# Reading a nanobody interface with a Vibrio TetR-type protein

Our starting design is a 122-residue nanobody that sits against a mostly helical surface of its target, an HTH tetR-type domain-containing protein from Vibrio.

Target: MARITQQQKEENKANYNALIVKIFLAEGWSSVTYDRLAKETGLRKSTLQGYYPSNSDFAVALKGKIFPIIAATLDFSSKDTFIQSWERGLSQTEFSMVIRMFIANAAMKESHPQTKAGVTKLIELVAHKLPEENALQLIDSVMGTSVIKLLFAD

Starting binder: QVQLQESGGGLVQAGGSLRLSCAASGNTSSILLTGWYRQAPGKEREFVASIGITGLIFYADSVKGRFTISRDNAKNTVYLQMNSLKPEDTAVYYCAVKSYSYSGSLSLKTYWGQGTQVTVSS

The predicted pose of the binder on its target:
């Protein structure tokens, strides 16, 4: 058992990834830490570092997990319903945590590739769903609104 | 700027297949997504399929299961494989890209090809 199989290692990582997503969506990115994961799993930090060598490696756990939340929250019937659903989404825990993460990552000197890909995919979705609109301009607008609303939340 | 060249159209019997190509040139590194649209005589231009730089793919309901969009990044070319063609697929097929453009500020612009005729006879 000191020599775990590749299959067991992948199963373990899938479980830890699910925990990361759960903590992130409930509490925000700042709560996703080695200390928190060690507490929840009972593992040593050194064991967790074998799965996630650095904090930036936690973000890989979110791959494929946040886009469905965005798509399910937003109403693409029109420009107006898109904006309204975005603004209502800012009051929902999971959607707001995703948007907070995008904003926080953009404020970093160097942004994470996973966040860049997520935002790019959102722009693609809007461009497809609202083809008569300028998707970039629309995203700029709702992201700007998000910064202001989230700044004065709580 | 981005220039687009469609090819692969033609006349085909119902049930047949065609493969359309959209070759992009110019500032191709700024392309966000590429789409295929079609316009039959007397009808409005309608969406057919699209593929984004992230790999996100969409199809119109009328072509799902029959058409497949793909991209060859080395050739800057997007393909539309059209199988099980029906007379109602007859149209001019247009390639379009949405591309980032910077001219004092960042914007998103659409560039259109000239179109290629697809005719499906019964």
């Amino acid at each position: 058992m000191a020599r775990i199989t590749q299959q067991q290692k992948e199963e373990n990582k899938a479980n830890y990834n699910a925990l990361i997503v759960k903590i992130f969506l409930a509490e925000g990115w700042s709560s996703v830490t080695y200390d928190r994961l060690a507490k929840e799993t009972g593992l040593r930090k050194s064991t967790l570092q074998g799965y996630y060598p650095s904090n930036s490696d936690f973000a890989v756990a979110l791959k494929g997990k946040i886009f469905p939340i965005i798509a399910a929250t937003l109403d693409f019937s029109s420009k107006d319903t898109f904006i309204q659903s975005w603004e209502r989404g800012l009051s929902q825990t999971e959607f707001s945590m995703v948007i907070r993460m995008f904003i926080a990552n953009a404020a970093m000197k160097e942004s994470h590739p996973q966040t860049k890909a997520g935002v790019t995919k959102l722009i693609e979705l809007v461009a497809h769903k609202l083809p008569e609109e300028n998707a970039l301009q629309l995203i700029d607008s709702v992201m700007g609104t998000s910064v202001i609303k989230l700044l004065f939340a709580d | 700027q981005v220039q687009l060249q469609e090819s692969g159209g033609g006349l085909v019997q119902a049930g047949g297949s065609l493969r359309l190509s959209c070759a992009a040139s110019g500032n191709t590194s700024s392309i966000l997504l590429t789409g295929w649209y079609r316009q039959a005589p007397g009808k409005e231009r309608e969406f057919v399929a699209s593929i984004g730089i992230t790999g996100l793919i969409f199809y119109a309901d009328s072509v799902k299961g029959r058409f497949t969009i793909s991209r060859d990044n080395a050739k800057n070319t997007v393909y539309l494989q059209m199988n099980s063609l029906k007379p109602e697929d007859t149209a001019v097929y247009y390639c379009a890209v949405k591309s980032y453009s910077y001219s004092g500020s960042l914007s998103l612009k659409t560039y259109w090809g000239q179109g290629t005729q697809v005719t499906v006879s019964s």

Numbering runs sequentially along each chain, without an antibody scheme. The binder's CDR2 gathers around target E124: I53 and T54 form backbone hydrogen bonds with it, and T54 also bonds through its side chain. Nearby, binder L32, F47, L56 and F58 cover target K121, I123, E124, L125 and H128. From CDR3, K98 meets target A127, while Y100 and L106 rest against target L136.

All structures and binding effects here are computed rather than measured, so take each as a prediction.

## CDR1 and CDR2

Can you tell me whether T28I makes this a weaker binder?

Result: Not weaker, just about equivalent in the prediction. Neither threonine nor isoleucine keeps contact with the target from this CDR1 position, so the added hydrophobic surface has no apparent partner. We keep the starting design.

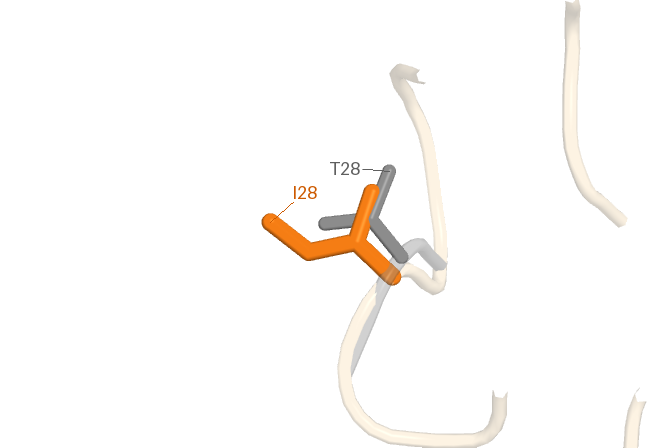
T28I, with the old side chain gray and the new one orange; target residues, blue in other close-ups, are too distant to appear. Here and below, any dashes link polar atoms that lie close in one sampled model; a bond that most other predictions lack is treated as absent in the text.

How does the L32Q design bind compared with the best design so far?

Result: It is predicted to bind far more weakly. In CDR1, L32 lies against target I123 and E124, whereas with glutamine the binder cannot be placed reliably. A polar amide is probably a poor substitute for leucine beside the target's hydrophobic I123. L32 stays.

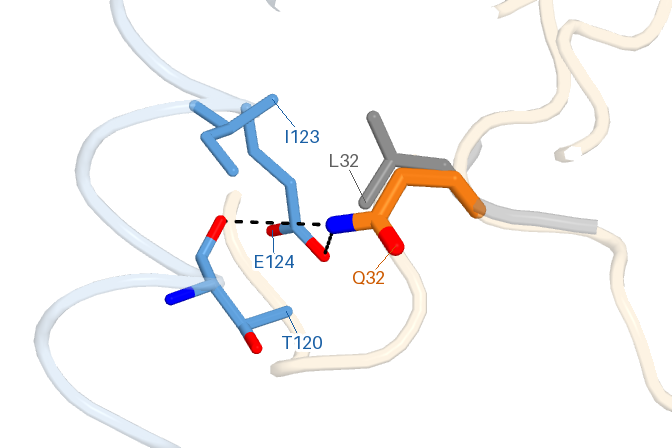
L32Q beside target T120, I123 and E124.

Would you expect I53S to loosen the binder's hold?

Result: No, the modelled hold is about the same. Serine keeps this CDR2 position's backbone hydrogen bond to target E124 and adds a bond through its hydroxyl. That may only repay the cost of taking polar groups out of water. We continue with I53.

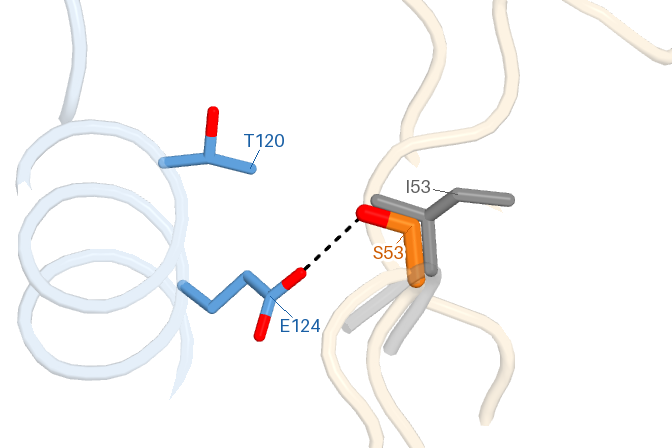
I53S with target T120 and E124.

Where would you sort the combination I53Y, T54Y, F58N and L108N: stronger, weaker or no change?

Result: Weaker, by a large predicted margin, and no dependable binding pose emerges. Previously, binder I53 and T54 bonded to target E124, F58 covered target L125 and H128, and L108 in CDR3 grazed target N134 to L136. The tyrosines may crowd CDR2 while the asparagines remove hydrophobic surface, but we cannot blame any single mutation. None is kept.

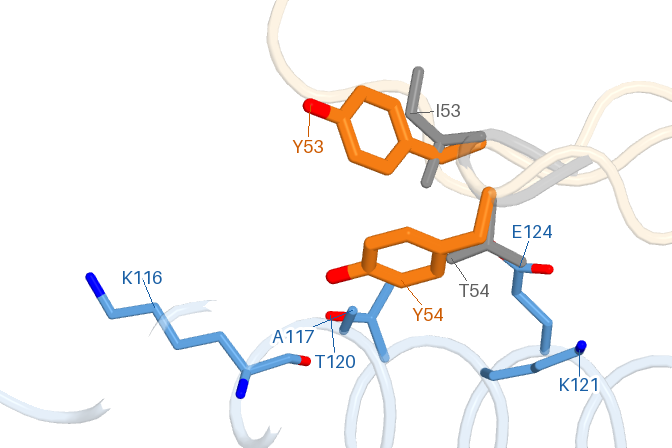
T54Y and I53Y laid onto the earlier design's pose, near target T120, K121 and E124.

If T54S goes into the binder, is the complex more or less stable?

Result: About equally stable, as computed. Serine preserves the hydrogen bonds to target E124 and the contact with K121, but gives up close packing with T120 and E124. Binder K98 also slips from target A127. The hydroxyl seems to matter more than threonine's methyl group. We retain T54.

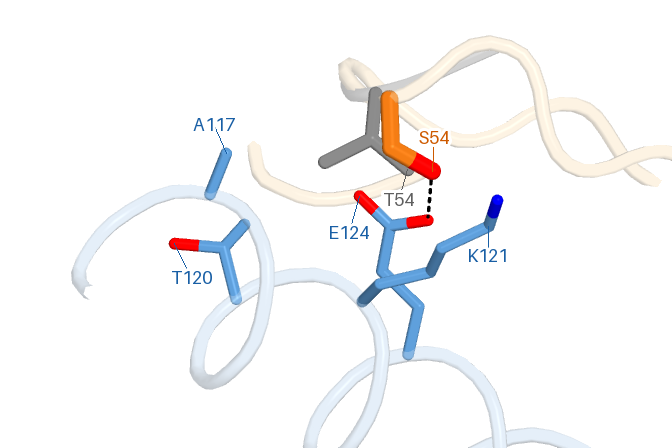
T54S among target A117, T120, K121 and E124.

## CDR3 and the patch around target H128

A colleague thinks S105R binds more poorly than the best design so far. Do you agree?

Result: No, it is predicted to bind more strongly. S105 in CDR3 has no lasting target contact, while the longer arginine just reaches target Q137. Binder K98 loses its packing with target A127. Attraction to the target's acidic D140 is conceivable, but these contacts hardly explain the gain. S105R is carried forward.

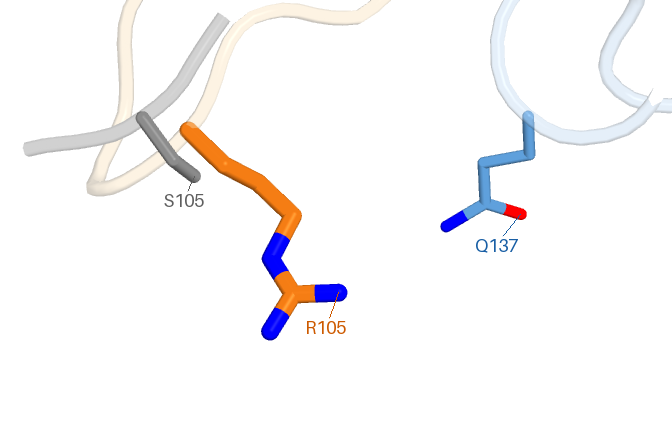
S105R and target Q137.

Might F58W make this a weaker binder?

Result: Not weaker; stronger, in fact, by prediction. Phenylalanine at this CDR2 position covers target L125 and H128, and tryptophan extends that coverage to E124. Binder L33 gains contact with target A127, while binder L56 leaves target L125. The broader ring may fit the helix better with these particular neighbours. F58W joins S105R.

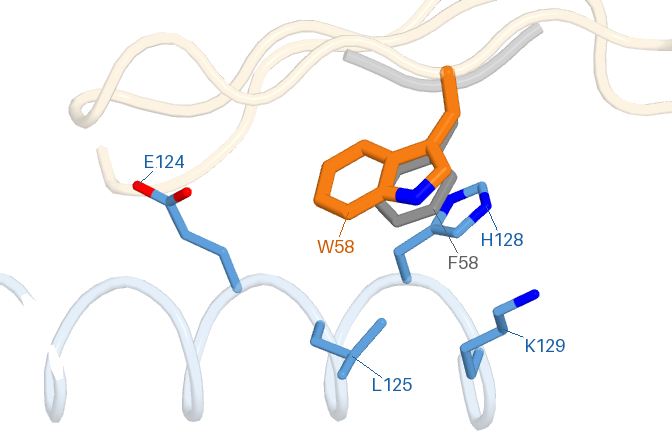
F58W facing target E124, L125, H128 and K129.

How would you describe binding with L106P, next to the best design so far?

Result: It is expected to bind much as that design does. Leucine's firm contact with target L136 becomes proline's light brush with L136, Q137 and D140, and binder S107 settles against target Q137. These shifts in CDR3 may cancel out. We continue with L106.

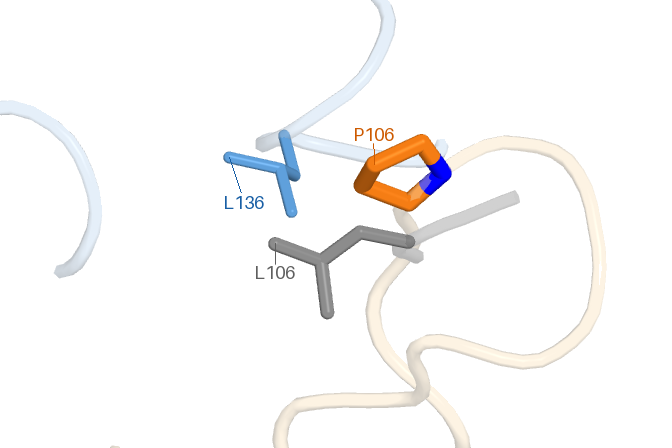
L106P next to target L136.

## Across the binding loops

Do you expect L33M, I53S, S101D and L106P together to loosen the hold?

Result: No, they tighten the predicted hold. In CDR1, leucine's packing against target A127 and H128 gives way to methionine's glancing contact with E124 and A127. Binder S53 adds its hydroxyl bond to target E124, and D101, like the serine before it, makes no steady contact. P106 again trades firm contact with target L136 for lighter ones, as binder S107 meets target Q137.

I53S and L106P each changed little alone in earlier designs, and the other mutations are not isolated, so the credit belongs to the group. All four are carried forward.

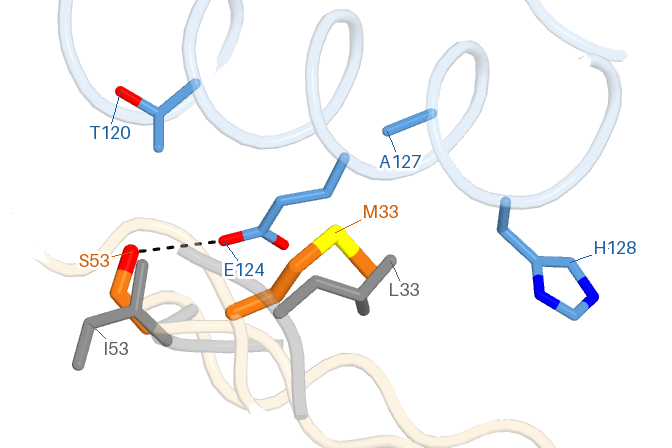
L33M and I53S with target T120, E124, A127 and H128.

Which bin does M33F belong in: stronger binder, weaker binder or no change?

Result: A much weaker binder, computationally. Methionine only skims target E124 and A127, while phenylalanine presses against A127. Leucine also lay against that alanine, so the contact itself does not explain the loss. Perhaps a rigid aromatic ring fits badly where aliphatic chains can adjust. M33 stays.

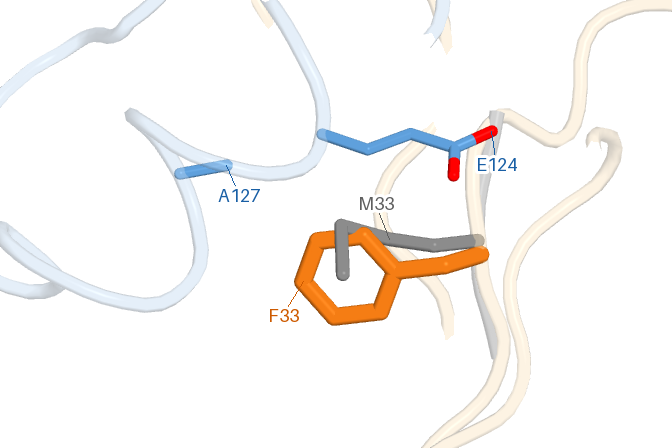
M33F near target E124 and A127.

With G52A, S53A, Y100L and R105D, does the complex become more or less stable?

Result: Far less stable in the model. In CDR2, A52 presses on target E124 where glycine only grazed it, and A53 keeps the backbone bond but lacks the hydroxyl bond. In CDR3, L100 still meets target L136, but D105 loses arginine's contact with target Q137, which had become close.

Elsewhere, binder S107 leaves target Q137, and binder L108 loses its backbone bond to target N134 and its contact with A135. New contacts form from binder M33, Y102 and P106 to target E124, L136 and N134, respectively. Crowding at E124 or the charge reversal could be responsible, but we cannot separate them. The set is dropped.

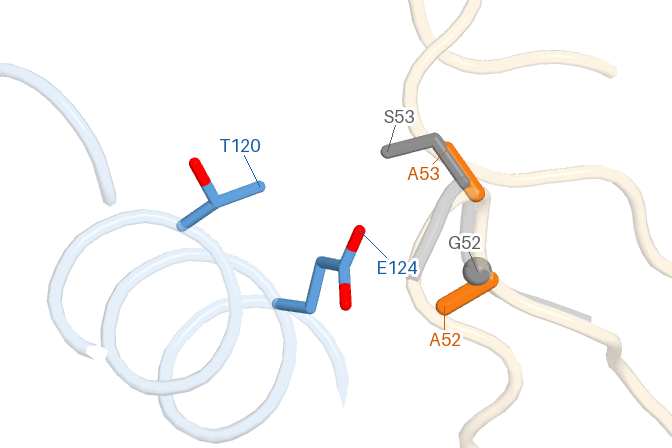
S53A and G52A beside target T120 and E124.

## The hydrophobic side of CDR2

Is my colleague justified in expecting L56A to bind more poorly than the best design so far?

Result: No, predicted binding is comparable. Leucine leans on target F67 and K121, whereas alanine only brushes E124. Binder M33 also closes in on target E124. Leucine's bulk appears dispensable here, though with no gain from removing it we keep L56.

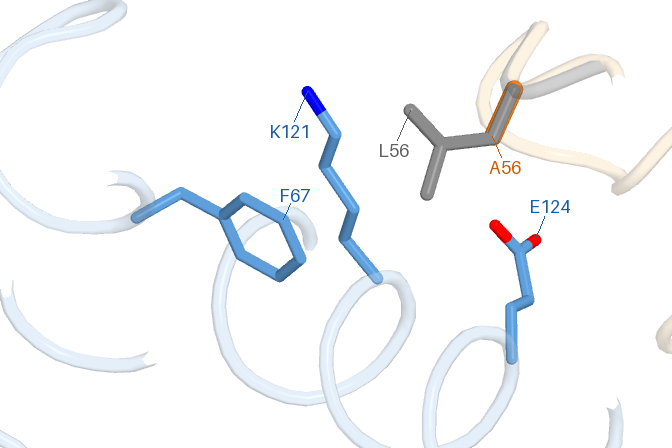
L56A with target F67, K121 and E124.

I wonder, does the reversal W58F weaken the binder?

Result: Not weaker, just about equivalent as modelled. Phenylalanine holds target L125 and H128 but loses E124, and binder L56 moves from target F67 to L125. Tryptophan's earlier advantage may therefore depend on the surrounding sequence, which has since changed. W58 remains.

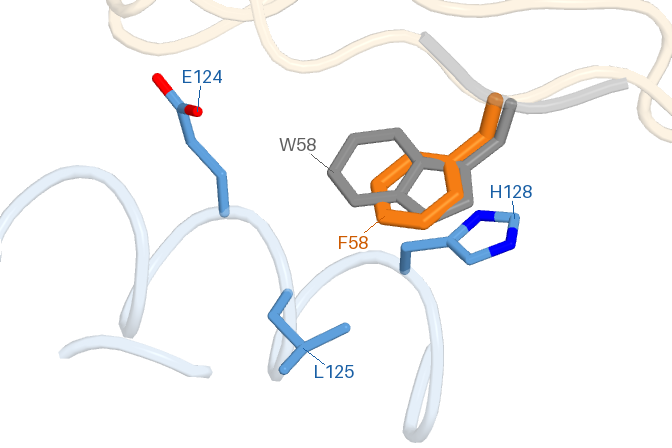
W58F against target E124, L125 and H128.

## Along CDR3

How does S107Q compare with the best design so far?

Result: Its computed binding is about the same. Both serine and glutamine lie against target Q137, and binder M33 gains closer contact with target E124. The longer amide finds no new hydrogen bond, which may be why it adds little. We keep S107.

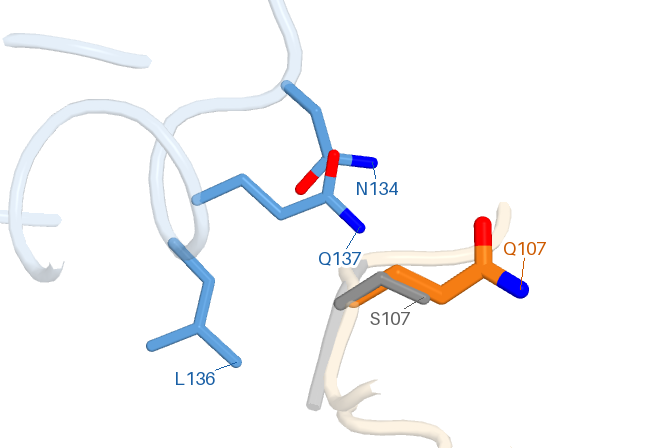
S107Q near target N134, L136 and Q137.

Should Y100G loosen the hold on the target?

Result: No, the predicted hold is essentially unchanged. Glycine scarcely reaches target L136, where tyrosine rested, but binder Y102 and P106 move against that leucine and plausibly compensate. Binder M33 also draws closer to target E124, while binder R105 leaves target Q137. Y100 stays.

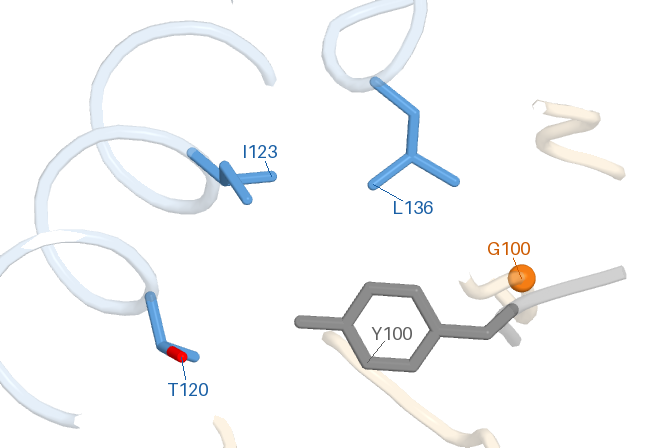
Y100G with target T120, I123 and L136.

Stronger, weaker or no change: where does K98M go?

Result: No appreciable change is predicted. Lysine only grazes target A127, while methionine sits against it, and binder M33 settles onto target E124. A hydrophobic chain suits alanine, but the added contact apparently contributes little. K98 is retained.

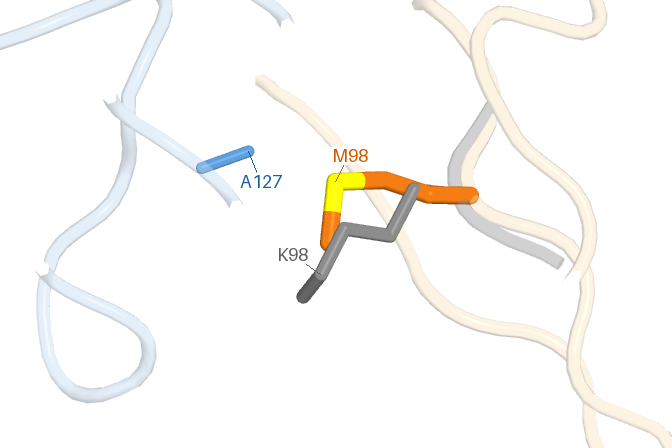
K98M beside target A127.

## The interface as a whole

The best design overall carries L33M, I53S, F58W, S101D, S105R and L106P. It is predicted to bind far better than the start, with a confidently modelled interface.

Final binder: QVQLQESGGGLVQAGGSLRLSCAASGNTSSILMTGWYRQAPGKEREFVASIGSTGLIWYADSVKGRFTISRDNAKNTVYLQMNSLKPEDTAVYYCAVKSYDYSGRPSLKTYWGQGTQVTVSS

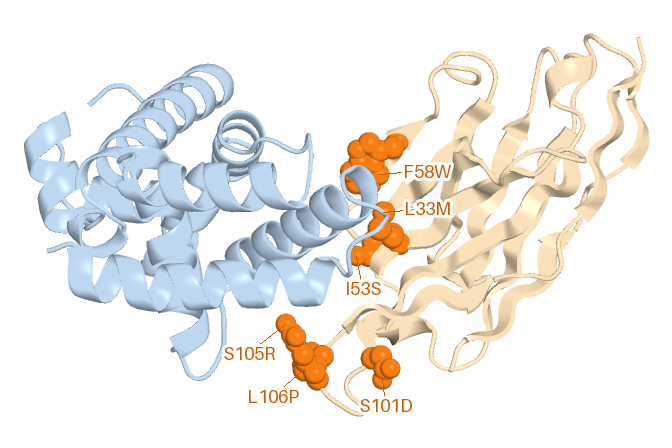
The final complex, with the target pale blue, the binder pale orange and side chains that differ from the start as orange spheres.

So what does this target want? Around target E124, the predictions favor backbone hydrogen bonds from binder positions 53 and 54, with a small hydroxyl side chain at 54 and serine or isoleucine at 53. They favor hydrophobic support alongside: binder L32 against target I123, a non-aromatic chain such as methionine at 33, and aromatic rings at 47 and 58 against target H128. Tryptophan at 58 matches or beats phenylalanine, depending on the background.

At target N134 to Q137, the favored CDR3 offers arginine at 105, a polar residue at 107, and L108 with its backbone bond to target N134. Binder positions 56, 98 and 100 tolerate the single substitutions tried.

The predictions argue against glutamine at binder position 32 and phenylalanine at 33. They also caution against enlarging positions 52 to 54, putting asparagine at 58 or 108, or making 105 acidic, though those warnings come only from mutations made in groups.